Client: My target is a cysteine-rich VLP domain-containing protein from Oscillospiraceae, possibly just one domain of it: MKIVCKRCLLAEIDRDAYTEKLMEYIAAVPEDKRVDEDEYQRRLELCRSCEQLANGMCAVCGCYVELRALKPNSHCPGSGKFW

My starting antibody Fv, numbered sequentially along each chain, is: VH: QVQLVQSGAEVKKPGASVKVSCKAFGYTFTDDAIHWVRQAPGQGLEWVGWIQLLLPEARYAQKFQGRVTMTRDTSISTAYMELSRLRSDDTAVYYCARINQDTDPPGFDYWGQGTMVTVSS VL: DIQMTQSPSSVSASVGDRVTIACQASQSISYALNWYQQRPGKAPQLLIYKASSLQSGVPSRFSGSGSGTDFTLTINSLQPEDFATYYCQQMYSVPLTFGGGTKLEIK

Where do they meet?

Consultant: Mostly at the target's loops. VH Trp50, His35 and Gln52 hydrogen-bond to the backbone of target Ala59, Cys61 and Gly62, respectively, while CDR-L3 covers target Val60. CDR-H3 reaches the basic target residues Arg68 and Lys71, and CDR-H2 touches target Tyr18 on a helix. Every structure and binding effect here is a computed judgment from a model of the interface, not a measurement.

Client: Take that design as the reference. Suppose someone swaps VH glutamate 57 to lysine, VH proline 106 to threonine and VL valine 94 to alanine. Is that an upgrade for binding?

Consultant: Yes, a predicted upgrade, and this mutant becomes the reference. In CDR-L3, Val94 lies against target Val60, whereas the smaller Ala94 meets target Ala59 and makes a backbone hydrogen bond to target Gln52. VH Lys57 still touches target Met57 but gives up glutamate's salt bridge to target Lys2 and hydrogen bond to Asn55. VH Thr106 keeps target Pro77 and loses Arg68.

Elsewhere, VH Asp31 gains a salt bridge to target Lys71 and VL picks up packing at target Gly78 and Ser79, while some VH contacts with target Tyr64 and His75 disappear. No single swap can take the credit.

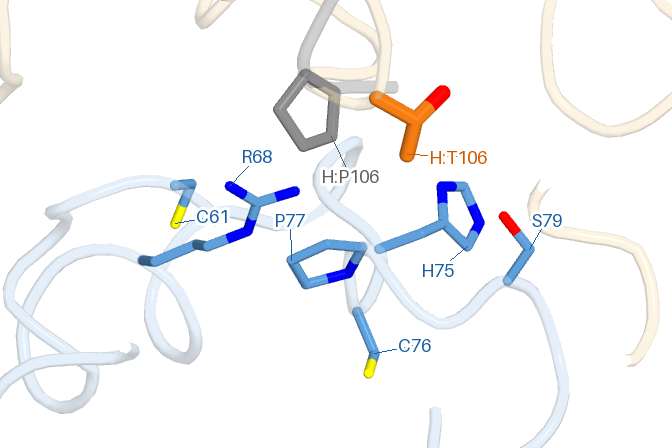
VH proline 106 to threonine near target Arg68, His75 and Pro77, with the old side chain gray, the new one orange and target residues blue. Only one of the repeated predictions is pictured each time, with dashes for its possible hydrogen bonds; the discussion ignores those that don't recur across predictions.

Client: Your verdict on VH isoleucine 99 to asparagine: a help, a hindrance or neither?

Consultant: Neither, really, by prediction, so the reference stands. Both side chains rest against target Cys61 from CDR-H3. A polar residue of similar size does as well, suggesting that this contact needn't be strongly hydrophobic.

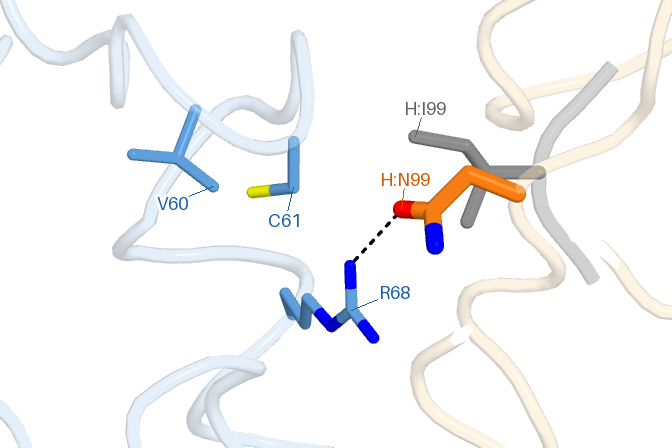
VH isoleucine 99 to asparagine, beside target Val60, Cys61 and Arg68.

Client: Claim: a mutant with VH isoleucine 99 to leucine and VH proline 105 to glutamate binds about as well as the reference. True or false?

Consultant: True, as modelled. VH Leu99 preserves the contact with target Cys61, and VH position 105 has no lasting contact as either proline or glutamate. Neither swap is kept.

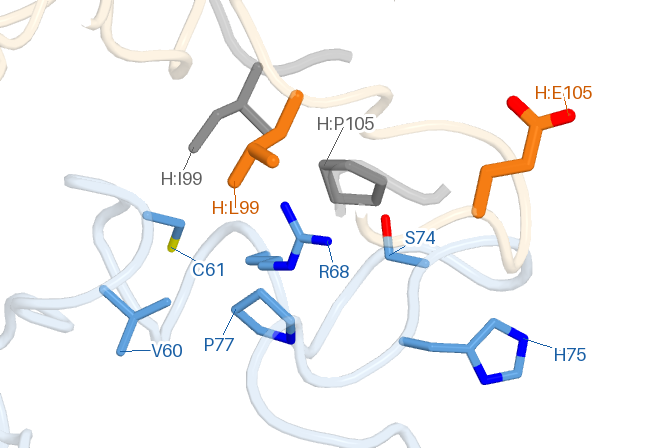
VH isoleucine 99 to leucine and proline 105 to glutamate, with target Cys61, Arg68 and His75.

Client: Is VH glutamine 52 to valine worth synthesizing for tighter binding?

Consultant: No, it is predicted to bind worse, so glutamine stays. From CDR-H2, Gln52 touches target Met57 and Tyr64 and hydrogen-bonds to the backbone of target Gly62. Valine sits against Met57 and Gly62 but misses Tyr64, and its hydrocarbon side chain cannot hydrogen-bond. Losing that bond is the likely cost.

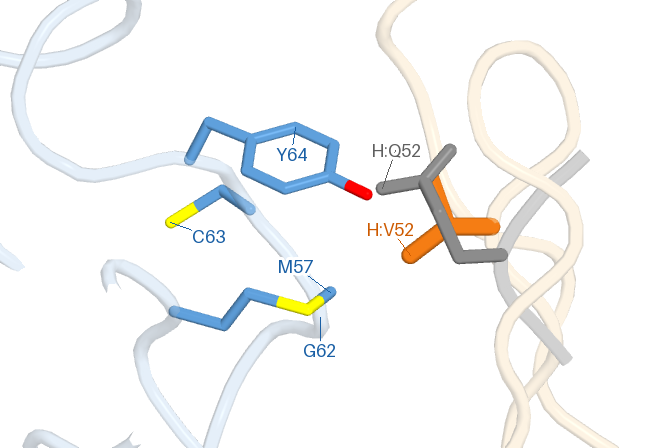
VH glutamine 52 to valine, beside target Met57, Gly62 and Tyr64.

Client: Briefly: VL methionine 91 to tyrosine and binding?

Consultant: It impairs predicted binding and is dropped. Met91 in CDR-L3 covers target Val60, while tyrosine lies against target Pro77 instead. VL Ala32 also loses target Gly78, and VH Lys57 comes close to the like-charged target Lys2. A rigid ring may fit here less well than flexible methionine.

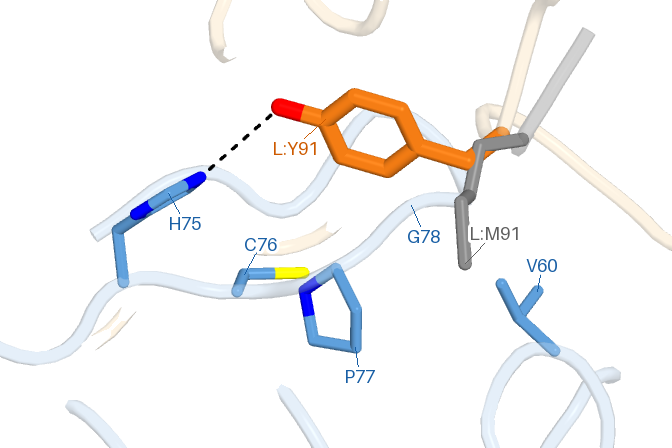
VL methionine 91 to tyrosine, with target Val60, Pro77 and Gly78.

Client: Suppose someone swaps VH isoleucine 99 to valine, VH proline 105 to tyrosine and VL alanine 94 to tryptophan. An upgrade?

Consultant: No, a large predicted downgrade, and the reference is unchanged. The mutant has no reliable placement on the target, so I can't describe new contacts. Tryptophan may crowd the spot where VL Ala94 meets target Gln52 and Ala59, but the VH swaps could also contribute.

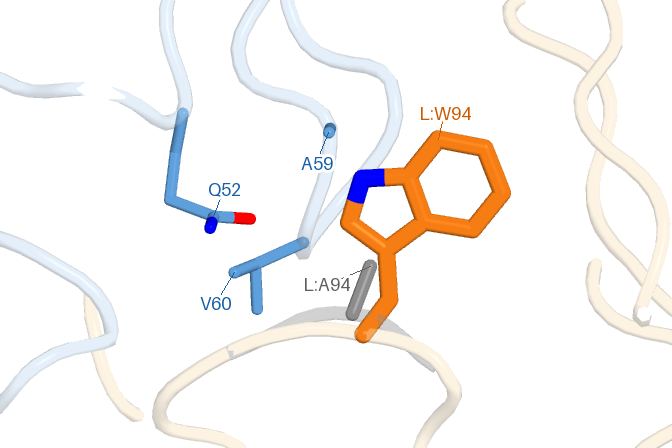
VL alanine 94 to tryptophan, laid onto the earlier design's pose beside target Gln52, Ala59 and Val60.

Client: How do you judge VH glutamine 101 to glutamate: help, hindrance or neither?

Consultant: Neither, in the prediction. In the reference, this CDR-H3 glutamine only grazes target Lys71. Glutamate makes a backbone hydrogen bond to target Ser74, and VH Pro56 picks up target Tyr18. The added charge finds no salt bridge, which may be why it brings no benefit. Glutamine stays.

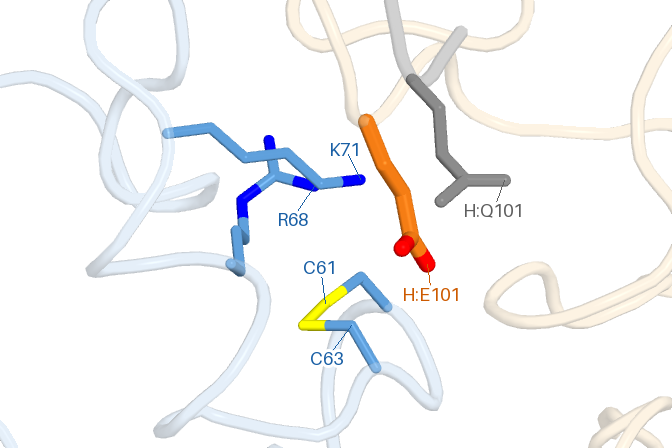
VH glutamine 101 to glutamate, near target Cys63, Arg68 and Lys71.

Client: Claim: swapping VH isoleucine 99 to arginine, threonine 103 to arginine and aspartate 104 to phenylalanine leaves binding about equal. True or false?

Consultant: False; computed binding is far worse, with no dependable bound arrangement, and nothing carries forward. In the reference, VH Ile99 meets target Cys61, while VH Thr103 and Asp104 skim the target loop from Asn73 to His75. Adding bulk and positive charge near target Arg68 and Lys71 plausibly causes crowding and repulsion, though the swaps can't be separated.

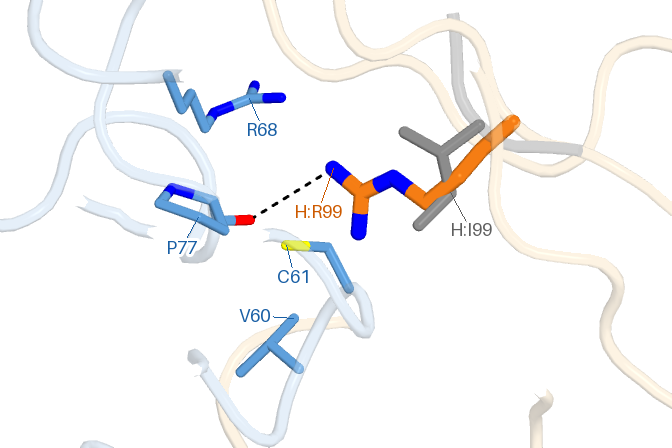
VH isoleucine 99 to arginine, with target Val60, Cys61 and Arg68.

Client: If I want tighter binding, is VL methionine 91 to tryptophan worth making?

Consultant: No, it is expected to bind worse, so methionine stays. Tryptophan keeps target Val60 and adds Cys61, and VH Leu55 regains a backbone hydrogen bond to target Tyr64. However, VL Lys50 loses target Ser79 and VL Tyr92 loses target Lys81. Both aromatic swaps here cost VL contacts elsewhere, suggesting that a ring disturbs how that chain sits.

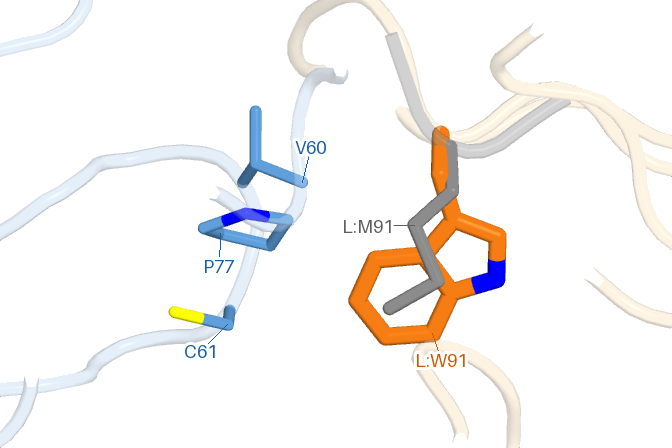
VL methionine 91 to tryptophan, beside target Val60, Cys61 and Pro77.

Client: In short: VH glutamine 52 to asparagine and binding?

Consultant: It improves modelled binding, making this mutant the reference. Asparagine offers the same amide on a side chain one carbon shorter. It gives up target Tyr64 but keeps Met57 and the hydrogen bond to the Gly62 backbone, while VH Pro56 gains target Tyr18. Valine also loses Tyr64 yet fares worse, so the hydrogen bond seems to be what matters, and the shorter amide may supply it with a better fit.

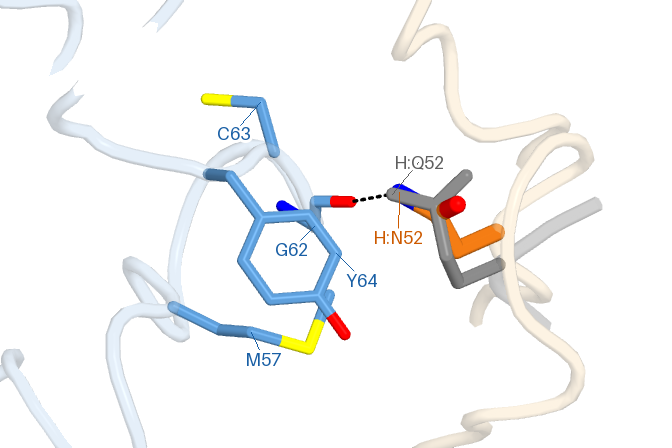
VH glutamine 52 to asparagine, with target Met57, Gly62 and Tyr64.

Client: Suppose the swaps are VH phenylalanine 29 to proline, aspartate 31 to glycine and isoleucine 99 to leucine. Is that an upgrade?

Consultant: No, the prediction is more of a wash, and the reference holds. In CDR-H1, position 29 has no consistent contact before or after. VH Asp31 leans on target Leu67, whereas glycine, lacking a side chain, only brushes it and target Gly62 through Tyr64. VH Leu99 keeps target Cys61. New contacts elsewhere, with target Val60, Arg68 and Asn73, may offset the lost packing.

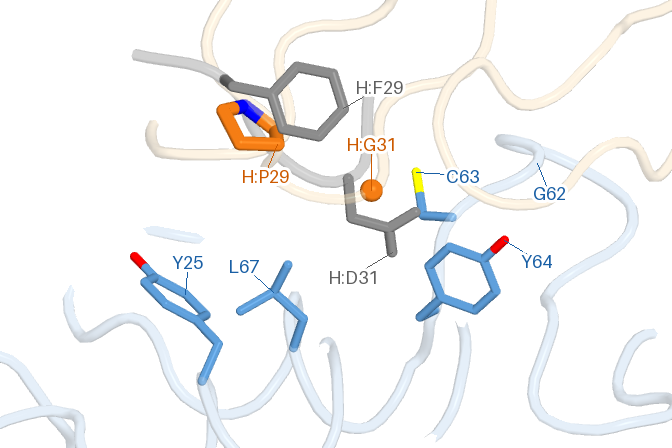
VH aspartate 31 to glycine and phenylalanine 29 to proline, near target Tyr25, Tyr64 and Leu67.

Client: What is your verdict on VH asparagine 52 to arginine with VL alanine 94 to glycine: help, hindrance or neither?

Consultant: A major predicted hindrance, with no trustworthy docking, so both are discarded. Arginine is probably too long for the place where VH Asn52 bonds to target Gly62. Glycine removes the methyl group of VL Ala94, which sits by target Ala59, and may loosen that loop. Either or both could be responsible.

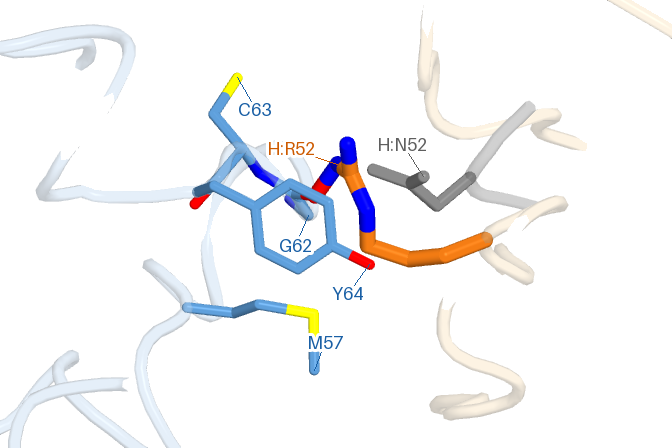
VH asparagine 52 to arginine, beside target Met57, Gly62 and Tyr64.

Client: Claim: on the current reference, VH glutamine 101 to glutamate leaves binding about the same. True or false?

Consultant: True, they are predicted to bind about equally. Here glutamine already makes the backbone hydrogen bond to target Ser74, and glutamate simply preserves it. That bond appears indifferent to the charge, and the reference keeps glutamine.

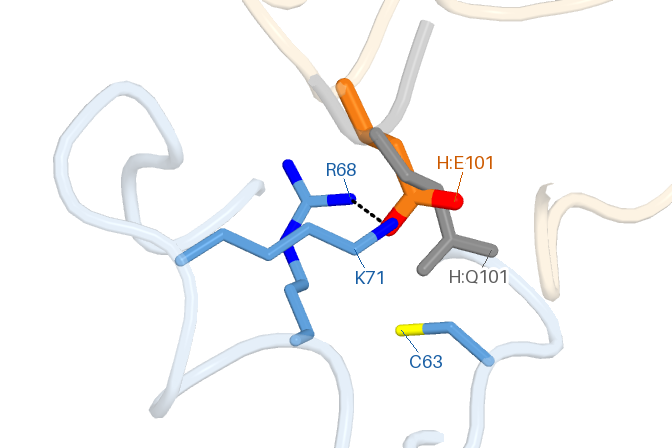
VH glutamine 101 to glutamate, with target Cys63, Arg68 and Lys71.

Client: Is a mutant with VH leucine 55 to serine and VL tyrosine 92 to asparagine worth synthesizing for tighter binding?

Consultant: Yes, likely worth it: predicted binding improves, and it becomes the reference. In CDR-H2, small, polar Ser55 touches target Tyr18 and Tyr64, as leucine does. VL Asn92 gives up tyrosine's contact with target Lys81 and only skims target Gln52 and Val60. VL Met91 regains target Val60, while VH Pro56 loses target Tyr18. Smaller side chains may let the loops settle, but the contacts don't clearly explain the gain or assign it to either swap.

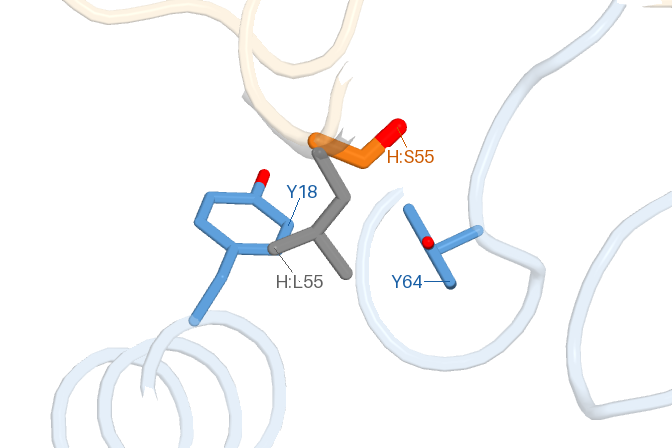
VH leucine 55 to serine, beside target Tyr18 and Tyr64.

Client: Briefly: VH tryptophan 50 to arginine plus VL asparagine 92 to serine, and binding?

Consultant: They severely impair computed binding, leaving no credible complex, and neither is kept. VH Trp50 spreads across target Met57, Ala59 and Gly62 and hydrogen-bonds to the Ala59 backbone. Flexible, charged arginine is a poor substitute for that broad ring. VL Asn92 hardly reaches the target, so I suspect the tryptophan loss, though this mutant doesn't isolate it.

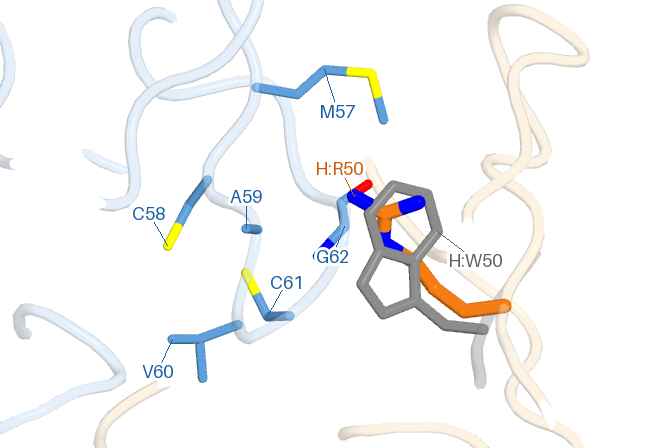
VH tryptophan 50 to arginine, with target Met57, Ala59 and Gly62.

Client: Which design comes out best overall?

Consultant: The one carrying VH Asn52, Ser55, Lys57 and Thr106 with VL Asn92 and Ala94. It is predicted to bind far better than the start, with a confidently modelled interface: VH: QVQLVQSGAEVKKPGASVKVSCKAFGYTFTDDAIHWVRQAPGQGLEWVGWINLLSPKARYAQKFQGRVTMTRDTSISTAYMELSRLRSDDTAVYYCARINQDTDPTGFDYWGQGTMVTVSS VL: DIQMTQSPSSVSASVGDRVTIACQASQSISYALNWYQQRPGKAPQLLIYKASSLQSGVPSRFSGSGSGTDFTLTINSLQPEDFATYYCQQMNSAPLTFGGGTKLEIK

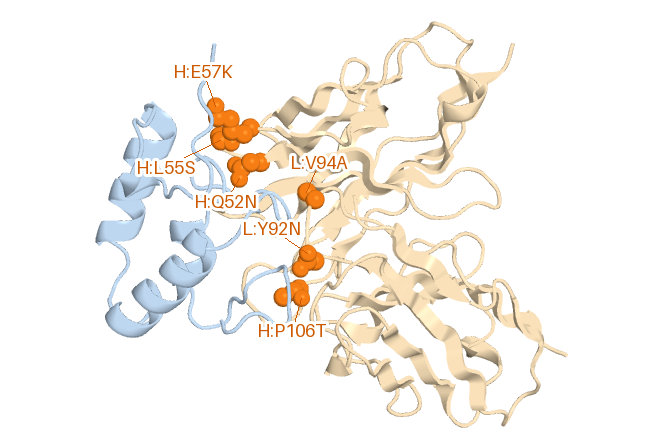
The whole final complex, with the target pale blue, the binder pale orange and side chains that differ from the start as orange spheres.

Client: So what does this target want from a binder?

Consultant: The predictions favor a close fit around the target loop from Met57 to Tyr64, with hydrogen bonds to its backbone. That means the broad ring of VH Trp50, the polar ring of VH His35 and a short amide at VH 52, the only gain traced to a single swap. Beside target Val60, they prefer flexible methionine to an aromatic ring at VL 91.

Smaller residues at VH 55, VL 92 and VL 94 are favored, though only as parts of combined swaps. Acidic VH Asp102 and Asp104 meet target Lys71 and His75. VH 99 tolerates isoleucine, leucine or asparagine, and VH 101 takes glutamine or glutamate.

The predictions argue against losing the hydrogen bond at VH 52. Less certainly, since these swaps come in combinations, they also disfavor arginine at VH 50 or 52, tryptophan or glycine at VL 94, and extra bulk and positive charge in CDR-H3.